Designing a minibinder against a RelE/ParE family toxin

The site on this type II toxin-antitoxin system RelE/ParE family toxin from Paraglaciecola is a helical surface of mixed chemistry. Phenylalanines and leucines lie among serines, asparagines and charged side chains, so a binder has to cover the greasy parts without stranding polar groups or pushing like charges together. Every structure and binding effect here is predicted, and none of the binders has been made or tested.

Target sequence: MVQYFTVNISEGAKQDLENIFDYIFNNSKNFSIASNFVLKLNKALVKSLSFSPTKHPIYKNKIRKFIYPQNTNYVAYFEIFDETKEVIIHIITDTKQYTRYMNLS

Starting binder, 90 residues: MSEEEKSEKEKKLEKLKKSIFFLVSLAVPAPGDLEVWEKLLERMDEYQEISGSDGIYEEIIKEIKKYSGDPRTVEDFKKKLEEVKKRRKQ

Predicted starting complex, target first:
């Protein structure tokens, strides 16, 4: 049966997405490439985490790890609040460039 | 030589356009995130005021069409943007 969760991207994770957008834009000089990449990543996060988010493995404590299937260099760290049916994405990172996930502990 | 010696106006417009396309990438998948939609509208209004045209709106629509493939996505974007405009005005 479909479980529906409201997916909320934290301000820190929004900044992470903006940093990813800027990186792609600066390398491509193309708003369309950067926008399309971030939109697809964000859409995959919302779709996957609003629908049975418990299928994603626990990384540490209550934090779970989403690996982006279209580009596995990108991961998101999120927490499920079952009582309110909410998912909060805390961090979105490219494991080769920046690793804010070191701060999860 | 030609490099990118842009006027201050062009530099401001490019920064706004970057912010706008980033916000579109957040807004389209998240119609319920009103803060994102309000920021997007604010940046679009600022861009339109500085540029003197609403060409940025047409660029956004073209972009959504390019990677959506579903005409409902464009119509949902237009509808939501109008809803946010009405909510903002008073």
């Amino acid at each position: 049966m479909v479980q529906y969760f409201t997916v909320n991207i934290s301000e820190g994770a929004k900044q992470d997405l903006e940093n990813i957008f800027d990186y792609i834009f600066n390398n491509s000089k193309n708003f369309s490439i950067a926008s399309n990449f971030v939109l697809k990543l964000n859409k995959a996060l919302v779709k996957s985490l609003s629908f049975s988010p418990t299928k994603h493995p626990i990384y540490k404590n209550k934090i779970r790890k989403f690996i982006y299937p279209q580009n596995t260099n990108y991961v998101a760290y999120f927490e499920i609040f079952d009582e309110t049916k909410e998912v909060i994405i805390h961090i979105i990172t490219d494991t080769k460039q920046y690793t804010r996930y070191m701060n999860l502990s | 030589m030609s490099e990118e010696e842009k006027s201050e106006k062009e530099k401001k417009l490019e920064k706004l356009k970057k912010s706008i396309f980033f916000l579109v990438s957040l807004a389209v998948p998240a119609p319920g995130d009103l803060e994102v939609w309000e920021k997007l509208l604010e940046r679009m209004d600022e861009y339109q005021e500085i540029s003197g045209s609403d060409g940025i709106y047409e660029e956004i629509i073209k972009e959504i069409k390019k990677y959506s493939g579903d005409p409902r996505t464009v119509e949902d974007f237009k509808k939501k943007l109008e809803e946010v405009k009405k909510r903002r005005k008073q």

The binder lays its first helix across target Leu17, Phe21, Phe31, Val38 and Leu39. The following loop reaches target Lys14, Asn42 and Lys43, and the third helix meets target Ser32, Asn36 and Leu39. Every change is made in the binder, and each variant is compared with its parent, the best design up to that point.

1. Glutamate 14 becomes aspartate and phenylalanine 22 becomes methionine, both in the first helix. Glu14 only grazes target Phe25 and Phe31, while Phe22 lies against target Leu17, Glu18 and Phe21. Computed binding goes down sharply. Asp14 still brushes Phe31, and Met22 keeps Glu18 and Phe21 but misses Leu17. Losing the broad ring is a plausible cause, though the paired changes cannot be separated here.

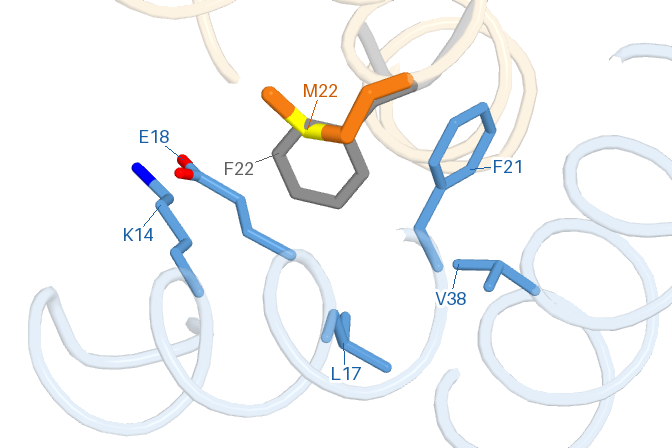
Phenylalanine 22 to methionine near target Leu17, Glu18 and Phe21, with the old side chain gray, the new one orange and target residues blue. Each close-up shows one of several predicted models, with close polar atoms joined by dashes; some don't hold up in repeat predictions, and the text doesn't count them.

2. Leucine 26, which rests on target Lys14 and Leu17 from the first helix, changes to lysine. The variant is far inferior by the score, and no reliable bound arrangement emerges. A positive charge beside target Lys14, in place of a hydrophobic side chain, is probably hard to accommodate.

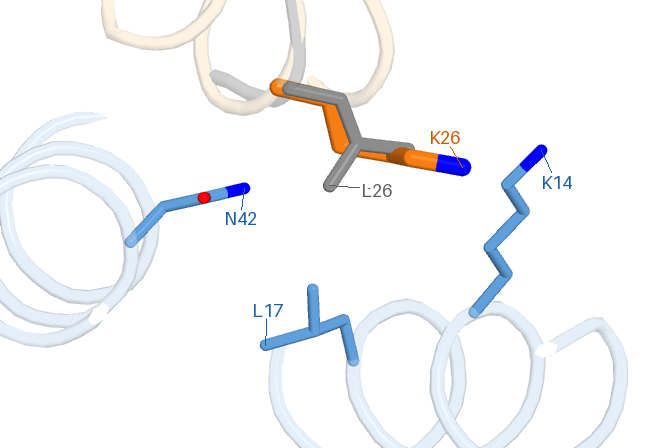
Leucine 26 to lysine, with target Lys14, Leu17 and Asn42.

3. This variant combines phenylalanine 22 to isoleucine with glutamate 63 to tyrosine. Phe22 covers target Leu17, Glu18 and Phe21, and Glu63, on the third helix, touches and hydrogen-bonds to target Ser32. It comes out far behind in the prediction. Tyr63 spreads over target Ser32, Ser35, Asn36 and Leu39, with hydrogen bonds to Ser35 and Asn36, but Ile22 and binder Leu26 both lose Leu17. Binder Lys18 gains a salt bridge to target Glu18, while target Lys14 loses its bridge to binder Asp33 and finds binder Lys39 nearby. The losses seem to outweigh the gains, without showing which change is responsible.

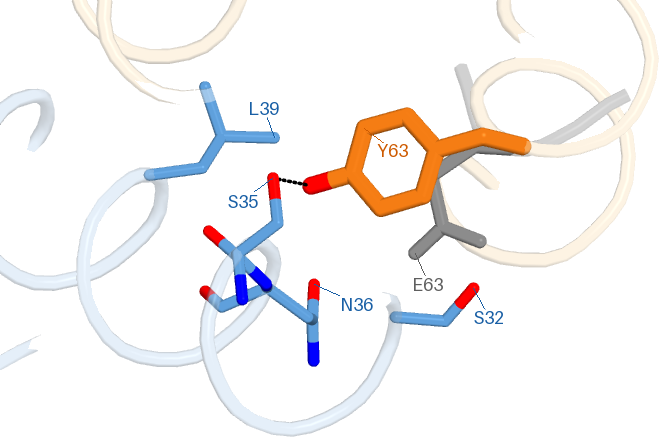
Glutamate 63 to tyrosine, with target Ser32, Ser35, Asn36 and Leu39.

4. Phenylalanine 22 to valine is made alone, replacing the ring that spans target Leu17, Glu18 and Phe21. Computed binding goes down steeply. Val22 reaches only Glu18. The backbone hydrogen bond from binder Phe21 to target Ser35 also disappears, as does the bridge from binder Asp33 to target Lys14, suggesting that the large ring helps seat the surrounding interface.

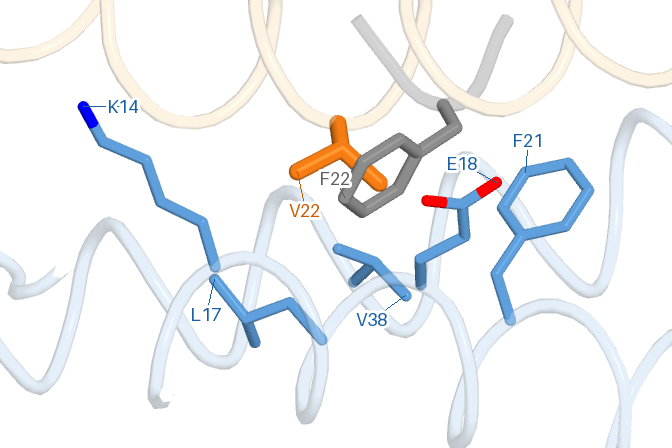
Phenylalanine 22 to valine, with target Leu17, Glu18 and Phe21.

5. Phenylalanine 21 to tyrosine adds a hydroxyl to a first-helix ring that contacts target Phe21, Phe31 and Ser35, and whose backbone hydrogen-bonds to that serine. The variant comes out ahead in the prediction and becomes the parent. Tyr21 keeps all of this and extends to target Ser32, against which binder Glu63 no longer packs. Tyrosine probably suits a spot where aromatic surface gives way to serines.

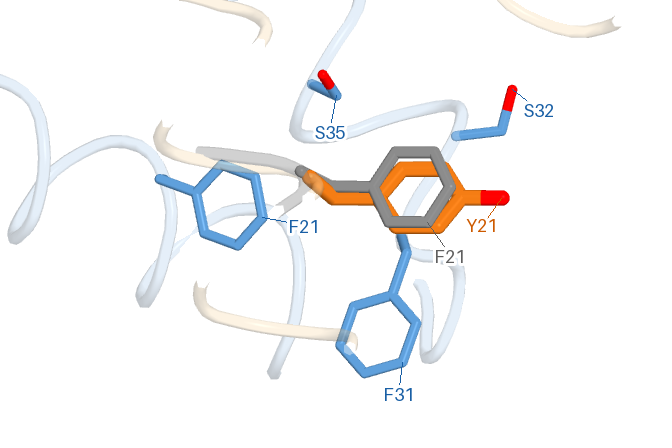
Phenylalanine 21 to tyrosine, with target Phe21, Phe31, Ser32 and Ser35.

6. Lysine 18, in the first helix, changes to arginine. The lysine lies along target Phe21 and Phe31 and forms a salt bridge with target Asp22. Computed binding is essentially unchanged, so the parent stays. Arg18 bridges to both Glu18 and Asp22 and keeps Phe31 but leaves Phe21, apparently an even trade.

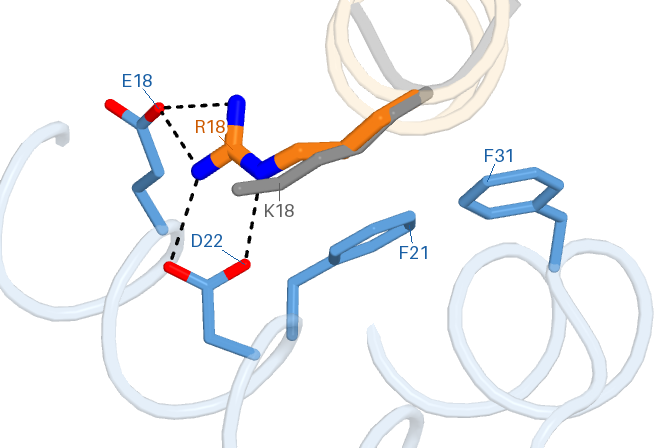
Lysine 18 to arginine, with target Glu18, Phe21, Asp22 and Phe31.

7. In the loop, proline 29 becomes aspartate and aspartate 33 becomes glutamine. Pro29 nestles against target Leu39, Asn42 and Lys43, and Asp33 pairs with target Lys14. By the score, the result is much inferior, and the model cannot place the binder with confidence. Either removing the rigid, nonpolar proline or neutralizing the salt bridge could explain it.

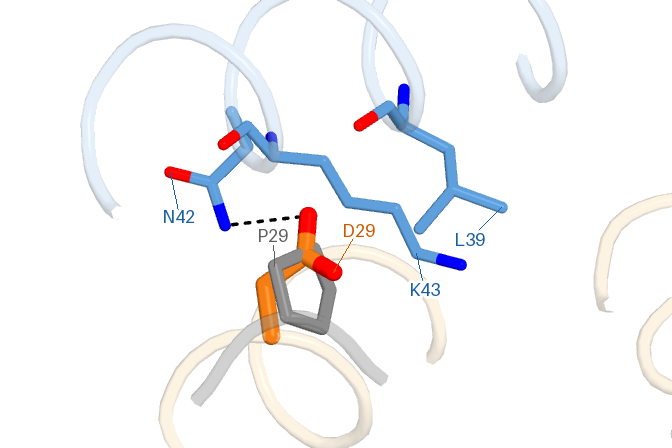
Proline 29 to aspartate, with target Leu39, Asn42 and Lys43.

8. Tyrosine 21 to histidine comes with proline 29 to glutamine. The tyrosine covers target Phe21, Phe31, Ser32 and Ser35, and the proline meets target Leu39, Asn42 and Lys43. The prediction puts this variant a long way behind. His21 retains only the phenylalanines, and Gln29 scarcely reaches the proline's partners. Binder Glu14 and Lys18 also lose packing, and the backbone of binder Ser25 lets go of target Asn42. The first helix appears to loosen, through either change or both.

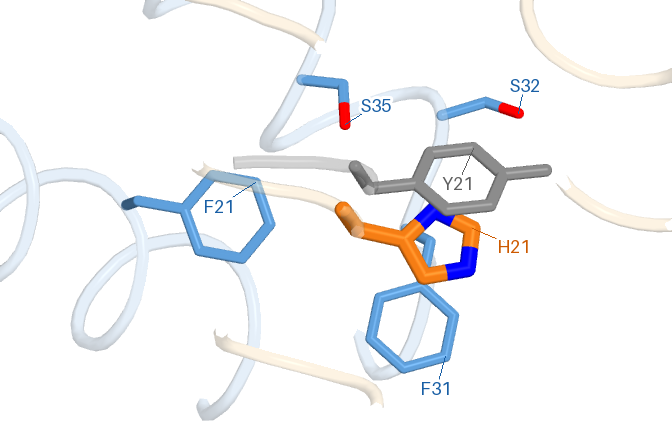
Tyrosine 21 to histidine, with target Phe21, Phe31, Ser32 and Ser35.

9. Tyrosine 21 changes to glutamine and lysine 66 to glutamate. Tyr21 spans target Phe21, Phe31, Ser32 and Ser35, whereas Lys66, on the third helix, now only skims Ser32. There is a large drop in computed binding. Gln21 keeps the phenylalanines and the backbone hydrogen bond but no longer packs on the serines, and Glu66 has no stable target contact. The missing ring is the likelier cause, though the charge reversal may contribute.

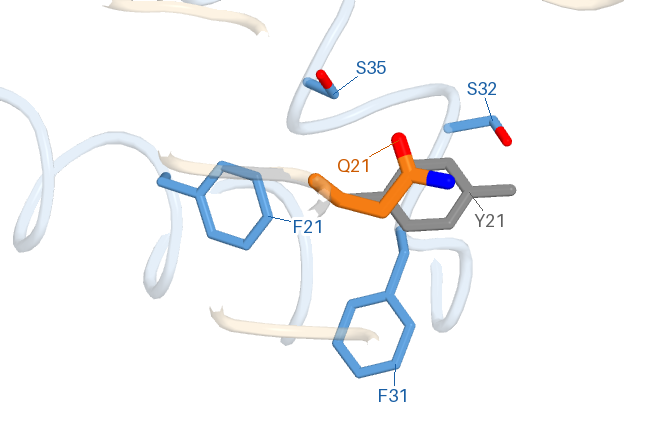
Tyrosine 21 to glutamine, with target Phe21, Phe31, Ser32 and Ser35.

10. Glutamate 35 to serine removes a negative charge on the second helix that sits close to target Glu11. The variant is level with the parent by the score and is not kept. Ser35 makes only glancing contact with target Lys14. Any repulsion from the glutamate presumably costs little.

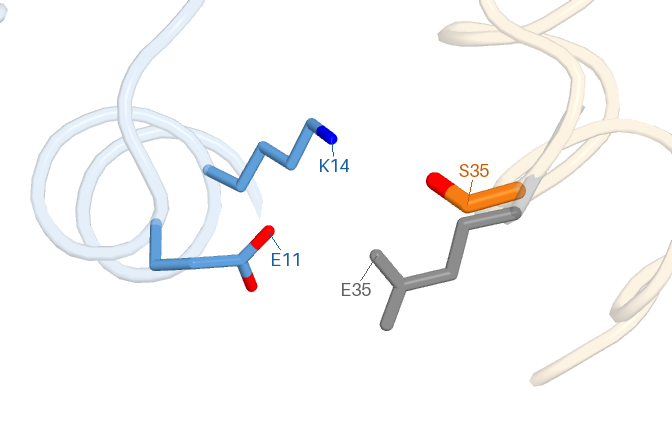
Glutamate 35 to serine, with target Glu11 and Lys14.

11. Serine 25 to lysine is paired with glutamate 35 to proline. Ser25, in the first helix, sits against target Ser35, Val38 and Leu39, with its backbone hydrogen-bonded to target Asn42, and binder Glu35 lies near target Glu11. Computed binding goes down heavily, leaving no dependable model of the complex. Lysine may be too long and charged for the serine's close quarters, and proline may disturb the second helix.

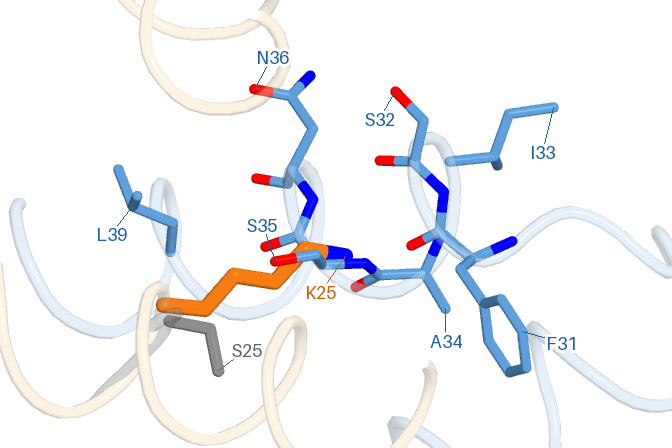
Serine 25 to lysine, laid onto the parent's pose, with target Ser32, Ser35, Asn36 and Leu39.

12. Proline 29 to valine alters the loop residue touching target Leu39, Asn42 and Lys43. This variant comes out behind in the prediction. Val29 keeps Asn42 and Lys43 but exchanges Leu39 for Val46. Nonpolar character alone seems insufficient, and the proline's shape or its restraint on the loop may matter.

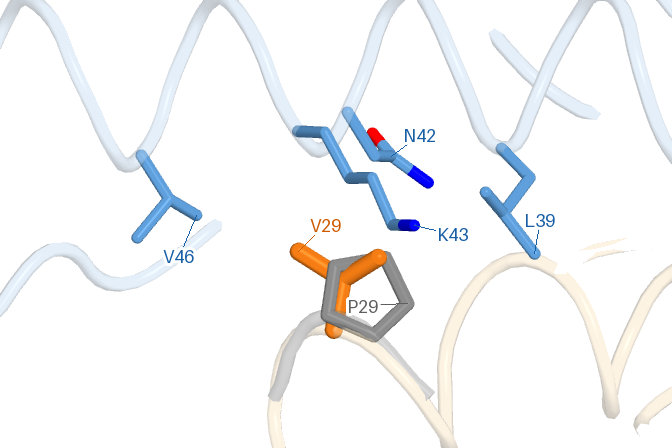
Proline 29 to valine, with target Leu39, Asn42, Lys43 and Val46.

13. Leucine 26, lying on target Lys14 and Leu17, becomes isoleucine. Computed binding holds steady, and the parent is retained. Ile26 touches only Lys14. Set beside the lysine variant, this suggests that staying hydrophobic matters more here than reaching Leu17.

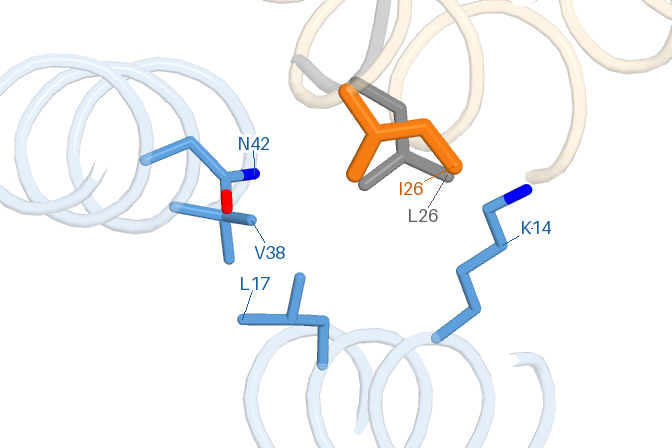
Leucine 26 to isoleucine, with target Lys14 and Leu17.

14. Glutamate 14 to aspartate joins valine 28 to leucine, at opposite ends of the first helix's binding face. In this parent Glu14 rests on target Phe31, and Val28 on target Leu39. The prediction is about even, so neither is carried forward. Asp14 just brushes Phe31, and Leu28 keeps Leu39. Aspartate's apparent harmlessness points toward Met22 as the trouble in variant 1.

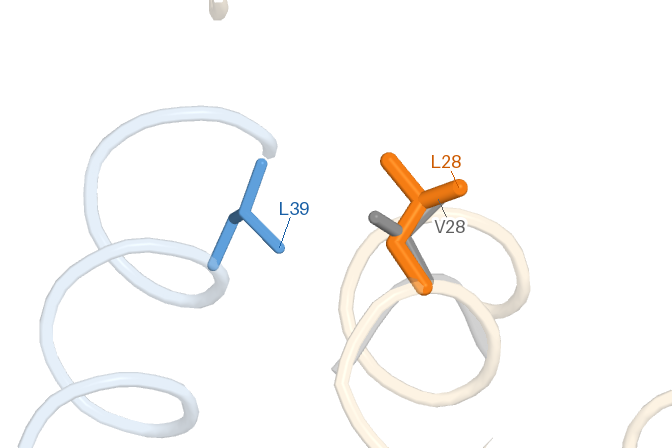
Valine 28 to leucine, with target Leu39.

15. Valine 28 to isoleucine slightly enlarges the side chain against target Leu39. By the score it is neither superior nor inferior, and valine stays. Ile28 meets the same leucine, so the extra carbon seems to find nothing useful to cover.

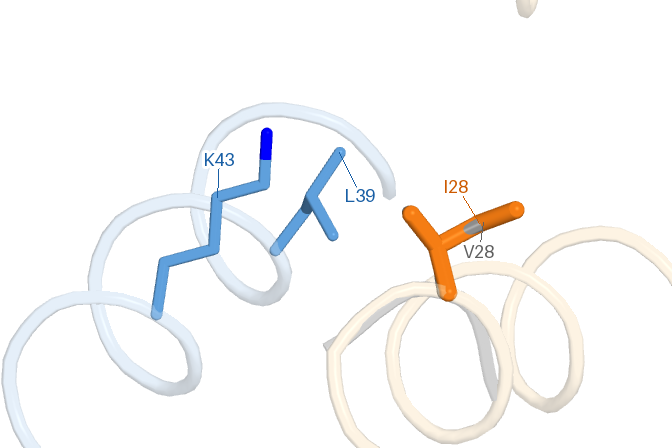
Valine 28 to isoleucine, with target Leu39 and Lys43.

16. Tyrosine 21 to lysine replaces the ring lying across target Phe21, Phe31, Ser32 and Ser35. Computed binding goes down. Lys21 still touches the phenylalanines, keeps the backbone bond to Ser35 and hydrogen-bonds to Ser32, yet it packs on neither serine. A flexible chain with a polar tip is probably a poor substitute for a broad aromatic face.

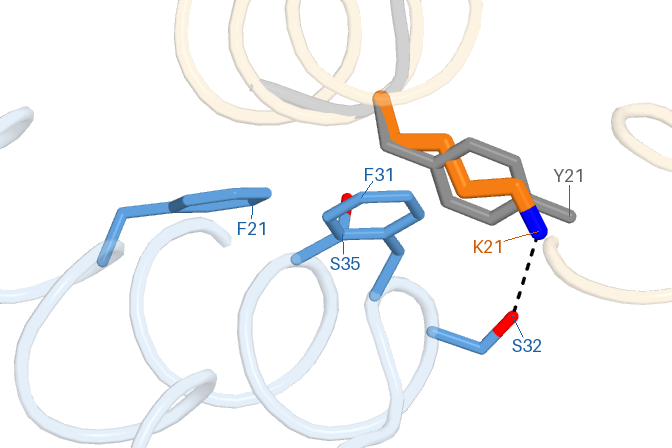
Tyrosine 21 to lysine, with target Phe21, Phe31, Ser32 and Ser35.

17. Phenylalanine 22 to isoleucine is now made alone, at the position covering target Leu17, Glu18 and Phe21. The variant is inferior by the score. Ile22 misses Leu17, and binder Leu26 slips off target Lys14. Methionine, valine and isoleucine all fail to reach Leu17, which suggests that the ring's size and shape are needed. Isoleucine could therefore account for part of the loss in variant 3.

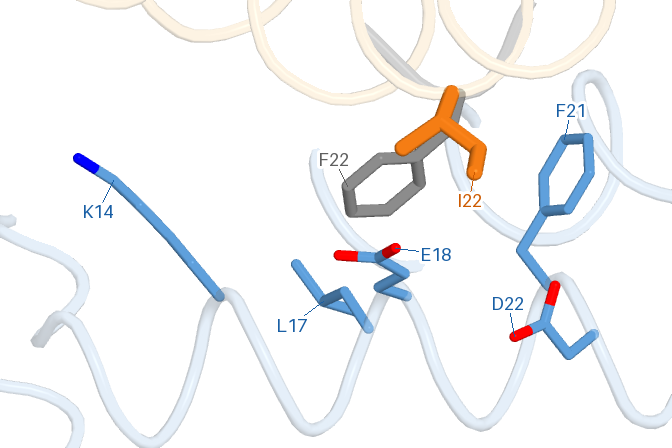
Phenylalanine 22 to isoleucine, with target Leu17, Glu18 and Phe21.

18. Glutamate 14, resting on target Phe31, changes to valine. The prediction shows no real difference, and the parent stands. Val14 makes only faint contact with Phe31, consistent with a peripheral position where charge counts for little.

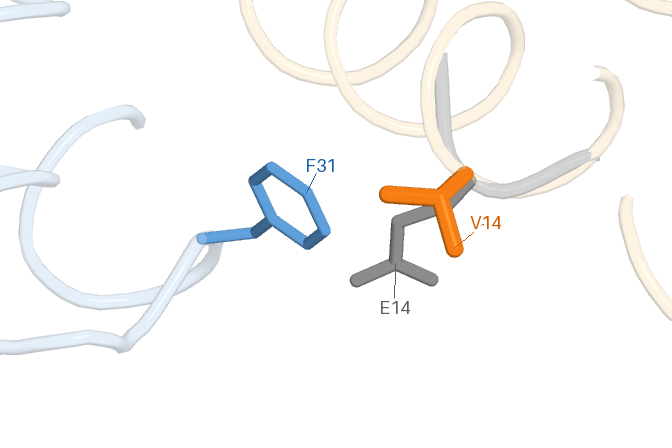
Glutamate 14 to valine, with target Phe31.

19. Serine 25 to alanine accompanies glutamate 63 to phenylalanine. Ser25 touches target Ser35, Val38 and Leu39 and bonds to target Asn42 through its backbone, while Glu63 hydrogen-bonds to target Ser32. Computed binding goes up, and both changes are kept. Ala25 loses Ser35 but retains the rest, and Phe63 trades the hydrogen bond for packing on Ser32, Ser35 and Asn36. Alanine favors helices and suits nonpolar neighbors, and the ring covers more surface, so either or both may supply the gain.

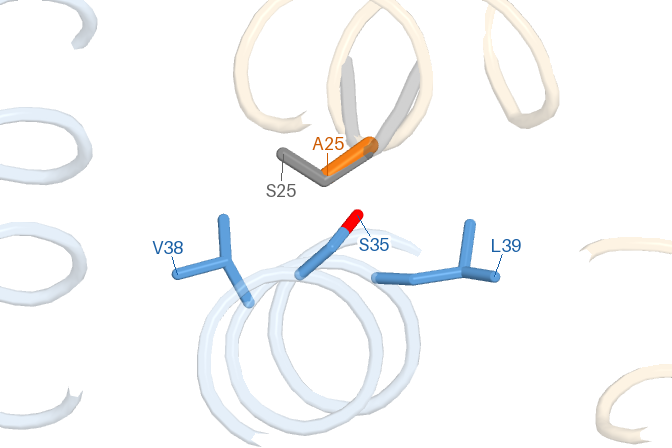
Serine 25 to alanine, with target Ser35, Val38 and Leu39.

Variant 19 is the best design overall. It carries Tyr21, Ala25 and Phe63, has a confidently modelled interface, and comes out far ahead of the starting binder in the prediction.

Final binder: MSEEEKSEKEKKLEKLKKSIYFLVALAVPAPGDLEVWEKLLERMDEYQEISGSDGIYEEIIKFIKKYSGDPRTVEDFKKKLEEVKKRRKQ

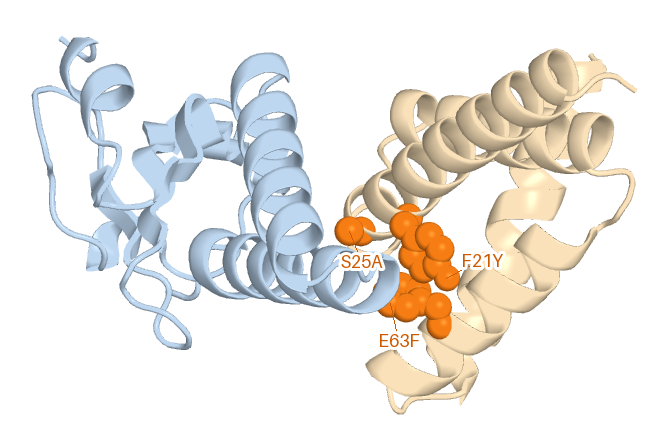
The final complex, with the target pale blue, the binder pale orange and the side chains that differ from the start as orange spheres.

For this target, the predictions favor an interface built on neighboring aromatic rings in the binder's first helix: tyrosine at 21, spanning target Phe21, Phe31, Ser32 and Ser35, and phenylalanine at 22, reaching target Leu17. They favor an aliphatic residue at binder position 26 and proline at 29, against target Leu39, Asn42 and Lys43. A small alanine at 25, facing target Val38 and Leu39, and a phenylalanine at 63, over target Ser32, Ser35 and Asn36, are favored as a pair.

The best design also keeps salt bridges from binder Lys18 to target Asp22 and from binder Asp33 to target Lys14, though their separate worth is untested. There is latitude at binder positions 14, 18, 28 and 35, where modest changes such as arginine at 18 or a larger aliphatic at 28 leave computed binding about level. The predictions argue against giving up the ring at 21 or 22, replacing Pro29, or putting lysine at 26 and, less certainly, at 25. Extra hydrogen bonds or salt bridges are not predicted to help when they come at the expense of close packing.